Side-chain swaps in a minibinder against an ASCH domain-containing protein

The target is an ASCH domain-containing protein from Methanocella, or possibly one domain of it: MDHIVYVTRSSAELKELLSGERRAIVRGSLGKRAPYGKVKAGDMLFFTTGNGTSRVKATAVVSKVYDSPKLTPEENESILDDHDEKLQLTETEKEKLSKKRYLTLIEVADVNPVVPFTVTAYGSGEDDDWESFDNIDSVIQ

The starting binder is: QFNFDMLEIVDLIDLYQEGFTGEQRRRIAELLREKDRDALAATVLRAIAEAKARGLAKPRKNN

All structures here are computer models, and every effect on binding is predicted from them, not measured.

The first variant swaps binder R to L at position 25 and A to Q at position 29, and the modelled interface improves. Both sit in helix 2. R25 has no lasting target contact, whereas L25 grazes target V115, as position 29 does before and after. Binder I13 now also packs against V115, so better nonpolar cover of this valine may explain the gain. Both swaps are carried forward.

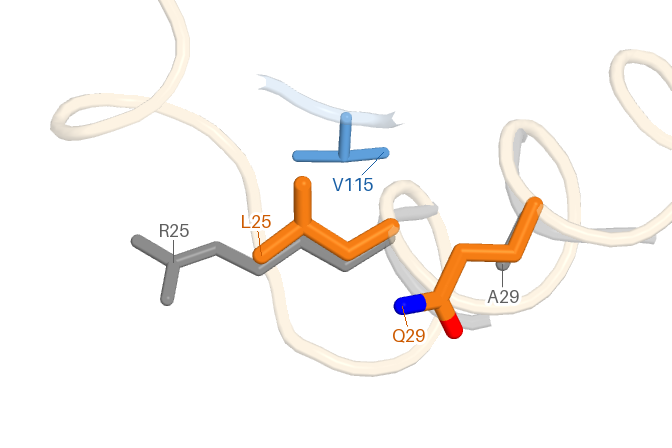
R to L at position 25 and A to Q at position 29 near target V115, with old side chains gray, new ones orange and target residues blue. The close-ups each come from a single predicted structure, whose polar contacts are dashed; the text follows the consensus of the predictions, so the two can differ.

Swapping I to T at position 13 and R to S at position 33 is expected to hurt badly. In the best design so far, I13 in helix 1 rests against target V115 and P116, while R33 in helix 2 makes no regular contact. The variant cannot be placed reliably on the target. Smaller, more polar threonine plausibly suits that hydrophobic patch poorly.

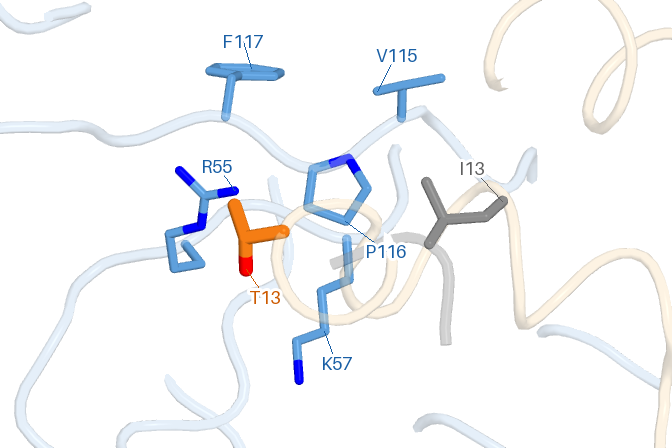
I to T at position 13, overlaid on the earlier pose, near target V115 and P116.

T to S at position 43 with R to E at position 46 is predicted to be tolerated, with about the same result. Neither helix 3 position engages the target before or after, which may be why even a charge reversal matters little. The swaps are not kept.

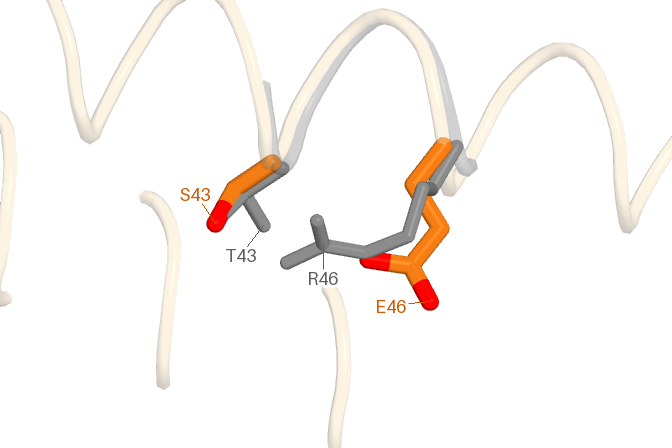
T to S at position 43 and R to E at position 46, with no target residue close enough to draw.

Another variant combines L to D at position 7, V to A at position 10, I to V at position 13 and L to V at position 25. It underperforms severely in silico, with no dependable pose. Binder L7 normally lies against target L14, K15 and L18, V10 against K57 and P116, and I13 and L25 beside V115. Putting a charge among leucines while shortening three nonpolar side chains probably strips away too much packing.

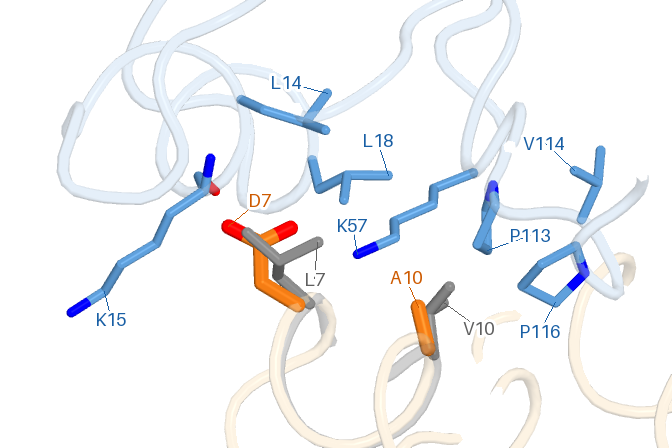
L to D at position 7 and V to A at position 10, overlaid on the earlier pose, near target L14, L18, K57 and P116.

With Q to F at position 17, Q to E at position 29, N to Q at position 62 and N to G at position 63, the modelled interface deteriorates sharply. Binder Q17 hydrogen-bonds to the backbone of target P116, which a phenyl ring cannot do, and F17 only brushes target R55. Binder I13 also loses target V115. Position 29 keeps its light touch and the tail positions stay unengaged, so the helix 1 losses are the likelier cause.

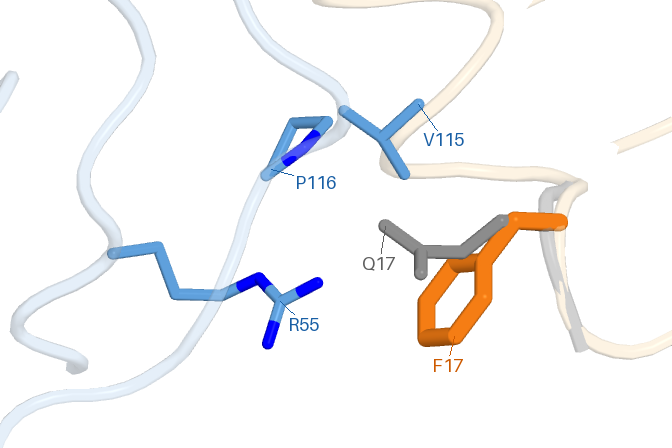
Q to F at position 17 near target R55, V115 and P116.

Pairing I to T at position 13 with K to R at position 52 is predicted to be very damaging. No trustworthy pose emerges. K52 in helix 3 has no stable target contact and the swap preserves its charge, so suspicion falls on losing the isoleucine against target V115 and P116.

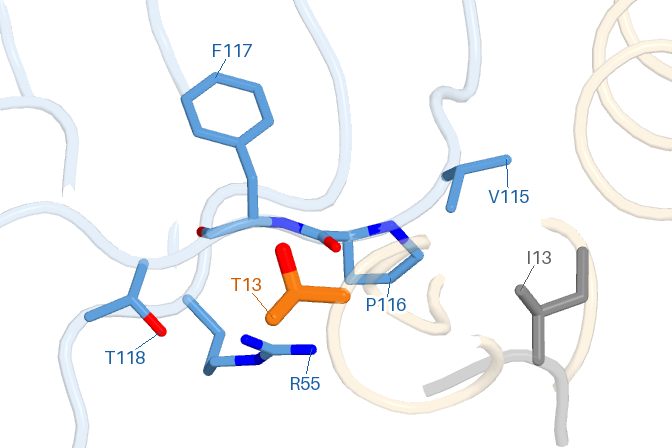
I to T at position 13, overlaid on the earlier pose, beside target V115, P116 and F117.

E to D at position 18 and Q to N at position 24 leave the modelled interface about as good as before. Both shorten binder side chains that do not engage the target. Binder Q17 gains a hydrogen bond to target R55 and L25 settles against target V115, but these bring no clear benefit, and the variant is set aside.

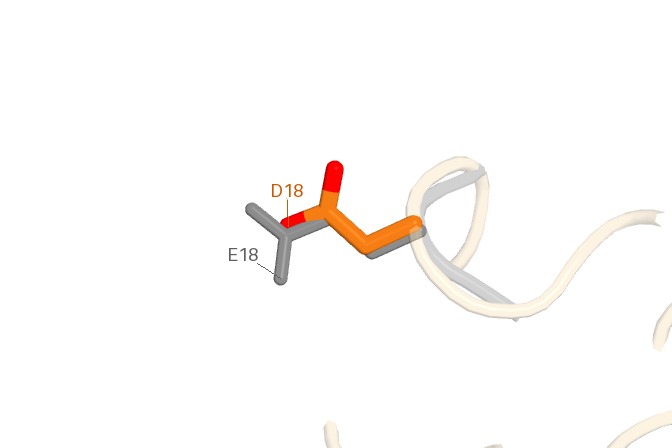
E to D at position 18, with no target residue within drawing range.

The next variant has F to M at position 4, R to K at position 37, K to R at position 52 and L to D at position 56. It outperforms the best design so far in silico, and all four swaps are carried forward. These loop and helix 3 positions hold no persistent target contact before or after. Binder Q17 gains a hydrogen bond to target R55, but that also appeared in the previous variant without benefit, so the contacts do not explain the gain.

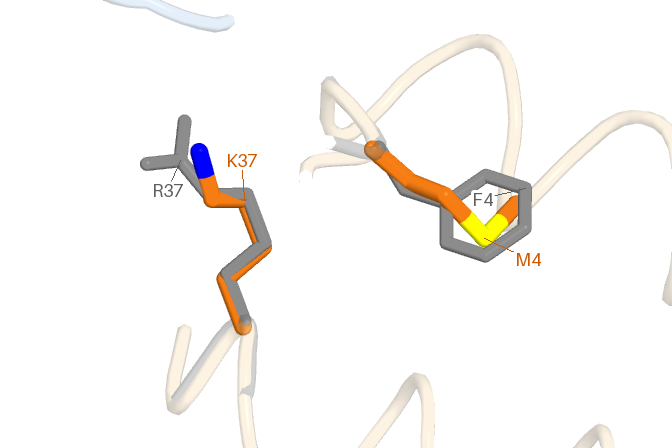
F to M at position 4 and R to K at position 37, with no target residue near enough to show.

Combining M to F at position 6, L to Q at position 7, D to E at position 14 and K to L at position 35 is expected to hurt greatly. The pose becomes uncertain. Binder M6 and L7 had shared target L18, D14 had a salt bridge to target R55, and K35, in a loop, had hydrogen-bonded to target N112 and the V111 backbone. Leucine cannot make those bonds and glutamine is a polar substitute beside leucines, so either could contribute.

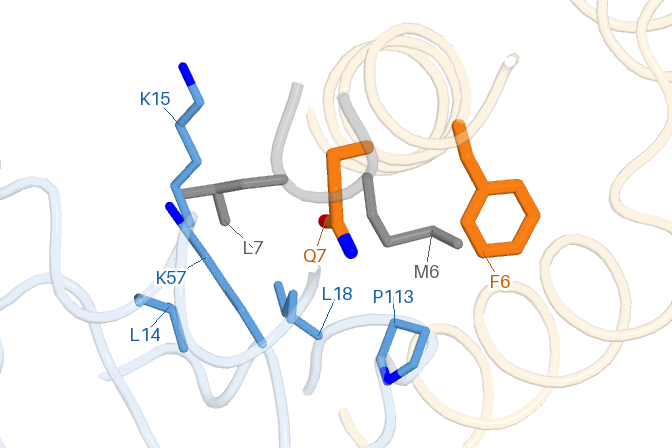
L to Q at position 7 and M to F at position 6, overlaid on the earlier pose, near target L14, L18 and P113.

D to K at position 5, L to M at position 7, D to Y at position 11 and D to Y at position 14 underperform by a wide margin in silico. The binder finds no reliable placement. Its three aspartates had formed salt bridges with target K15, K57 and R55, respectively. Removing them all and putting lysine near K15 probably spoils the charge match, obscuring any effect of methionine on the packing at position 7.

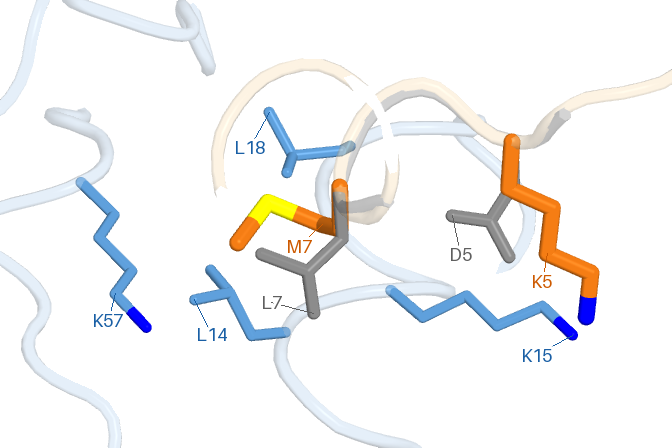
L to M at position 7 and D to K at position 5, overlaid on the earlier pose, near target L14, K15 and L18.

The swaps D to Y at position 5, I to W at position 13, D to V at position 14 and Q to S at position 17 are predicted to be highly damaging. No pose can be trusted. The acidic partners of target K15 and R55 are gone, serine may be too short for glutamine's bonds to target R55 and P116, and tryptophan may crowd the V115 patch.

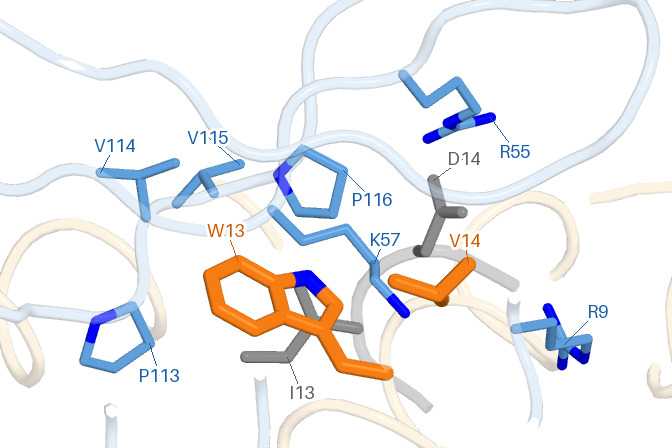
I to W at position 13 and D to V at position 14 near target R55, V115 and P116.

When I to T at position 13 accompanies R to E at position 46, the modelled interface deteriorates drastically and the pose is unresolved. The position 46 swap lies off the interface and was tolerated earlier, which strengthens the inference that target V115 and P116 need isoleucine's nonpolar bulk.

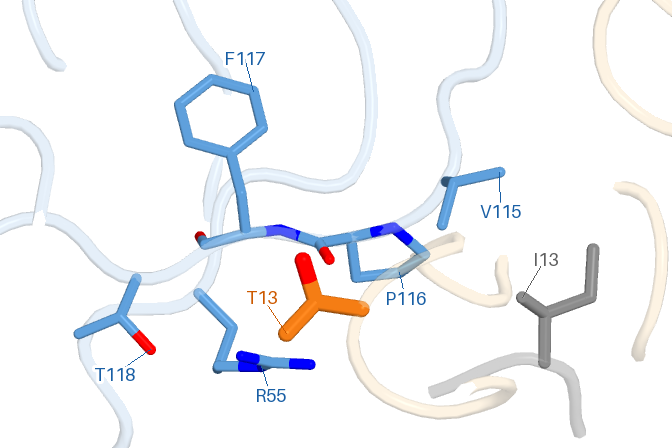
I to T at position 13, overlaid on the earlier pose, with target V115, P116 and F117 nearby.

I to T at position 13 with L to A at position 40 is expected to hurt substantially. Position 40 in helix 3 engages the target in neither form. The binder shifts, and T13 leaves target V115 and P116 to graze R55. Binder D5 loses its packing on target K15, and binder Q17 and K35 lose hydrogen bonds to target R55 and N112. Isoleucine may therefore help hold the whole binder in register.

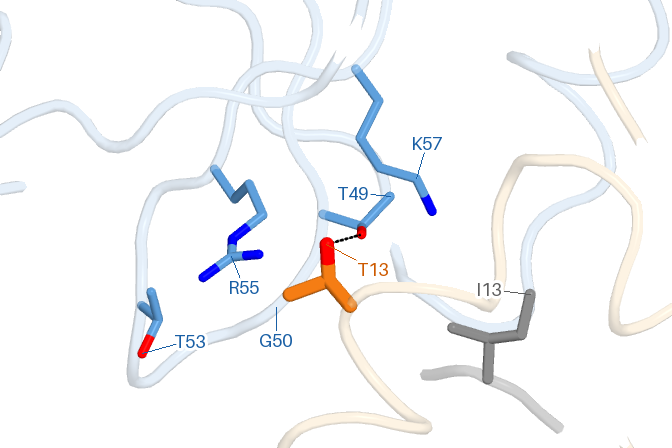
I to T at position 13, with the old binder overlaid on the new pose, near target T53, R55 and K57.

A variant carrying L to W at position 7, V to I at position 10, D to Y at position 11 and Q to M at position 17 underperforms heavily in silico. Binder W7 extends to target T49 and K57, I10 trades target P116 for L18 and P113, and binder D14 and E18 gain salt bridges. However, Y11 loses the salt bridge to target K57, M17 packs where glutamine hydrogen-bonded, and I13 leaves target V115. The new contacts apparently cannot replace the old.

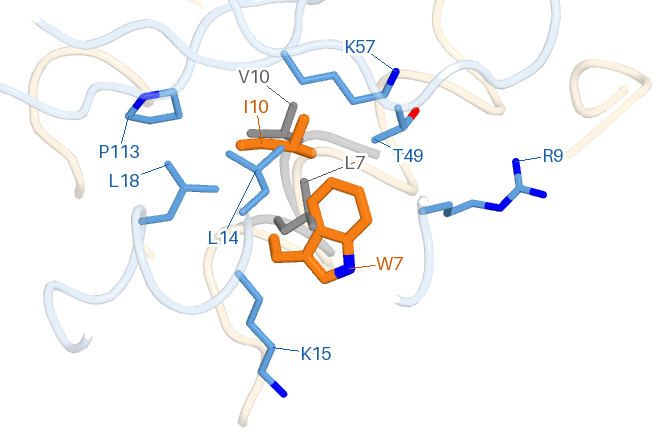
L to W at position 7 and V to I at position 10 near target L14, L18, K57 and P113.

D to E at position 11, D to E at position 14, R to K at position 60 and N to H at position 63 are together expected to hurt. Binder E11 bridges target R9 as well as K57, while E14 moves its salt bridge from target R55 to K57, and binder Q17 loses its bond to R55. In the tail, K60 stays near the like-charged R55 but loses arginine's packing there, and H63 skims target N51 instead of resting on G52. Longer acids may disturb the pairing despite preserving charge.

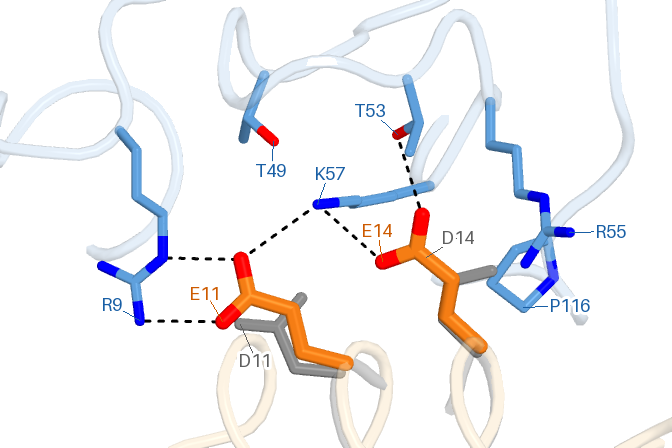
D to E at positions 11 and 14 near target R9, R55 and K57.

With D to Q at position 5, M to F at position 6, L to D at position 25 and N to Q at position 63, the modelled interface deteriorates steeply. Neutral Q5 still touches target K15 but forms no salt bridge, and binder D25 and I13 both lose target V115. F6 keeps methionine's partners, while Q63 trades target G52 for a slight touch on T53. Lost charge pairing and nonpolar cover probably outweigh a new bridge from binder D11 to target R9.

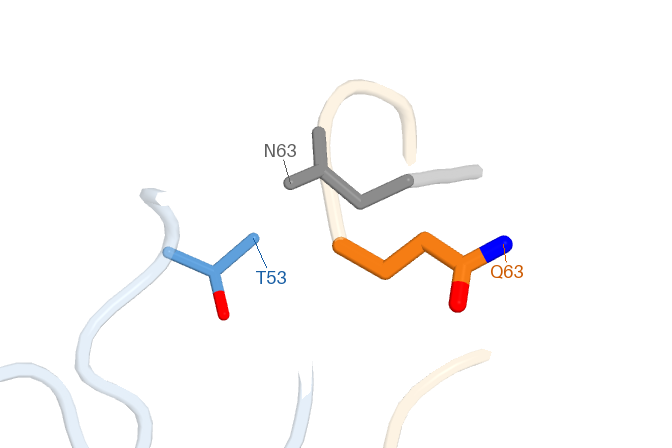
N to Q at position 63, with the old binder overlaid on the new pose, beside target T53.

D to E at position 14, I to V at position 28, Q to I at position 29 and R to K at position 60 are predicted to be severely damaging. There is no credible pose. Binder D14 and R60 had both met target R55, while I28 and Q29 had skirted target V115. Every variant with E14 has fared worse, suggesting that length matters there, though that swap never appears alone.

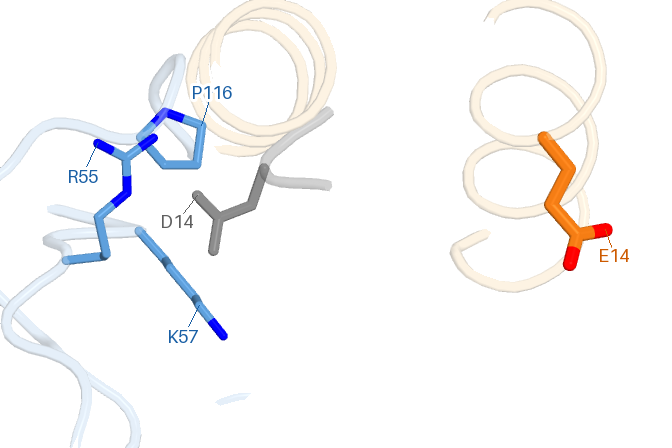
D to E at position 14, overlaid on the earlier pose, near target R55, K57 and P116.

M to W at position 6, E to D at position 18, Q to M at position 29 and R to K at position 60 underperform markedly in silico. All four positions keep their previous contact patterns, with W6 against target L18 and P113. Yet binder K35 loses target N112, and Q17 its bond to target R55. The bulky indole might disturb the fit, but the contacts identify no single cause.

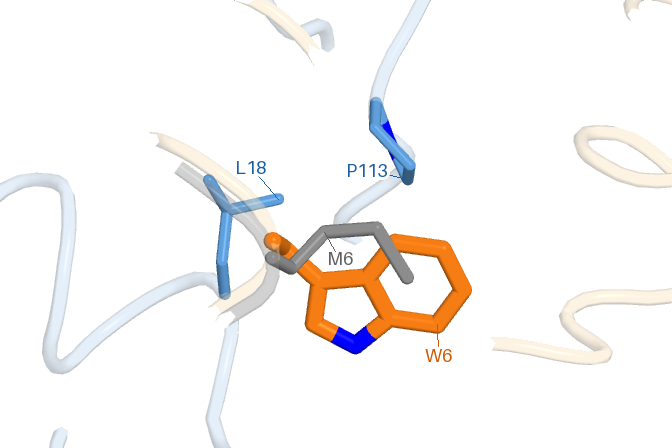
M to W at position 6 beside target L18 and P113.

The best design overall keeps L25, Q29, M4, K37, R52 and D56. It far outperforms the start in silico, and its interface is predicted with confidence: QFNMDMLEIVDLIDLYQEGFTGEQLRRIQELLREKDKDALAATVLRAIAEARARGDAKPRKNN

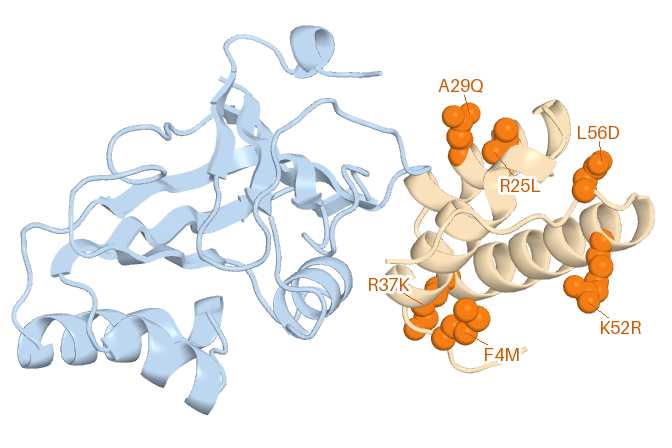
The final complex, with the target pale blue, the binder pale orange and side chains that differ from the start as orange spheres.

Against this target, the predictions favor moderately sized nonpolar side chains along binder helix 1: M6 and L7 around target L18, V10 against target K57 and P116, and I13 on target V115 and P116. Binder L32 adds cover over target P113 to V115. Around this patch, they favor aspartates at binder positions 5, 11 and 14, paired with target K15, K57 and R55. Binder Q17 supplies hydrogen bonds to target R55 and the P116 backbone, and binder K35 to target N112 and the V111 backbone.

The predictions disfavor threonine at position 13 most consistently. They also argue against polar residues at position 7, aromatic bulk at position 6, removing or lengthening the three aspartates, and replacing the hydrogen-bonding side chains with nonpolar ones, although all these swaps came in combination. The predicted gains come from changing the rim and positions off the interface while leaving the central contacts intact.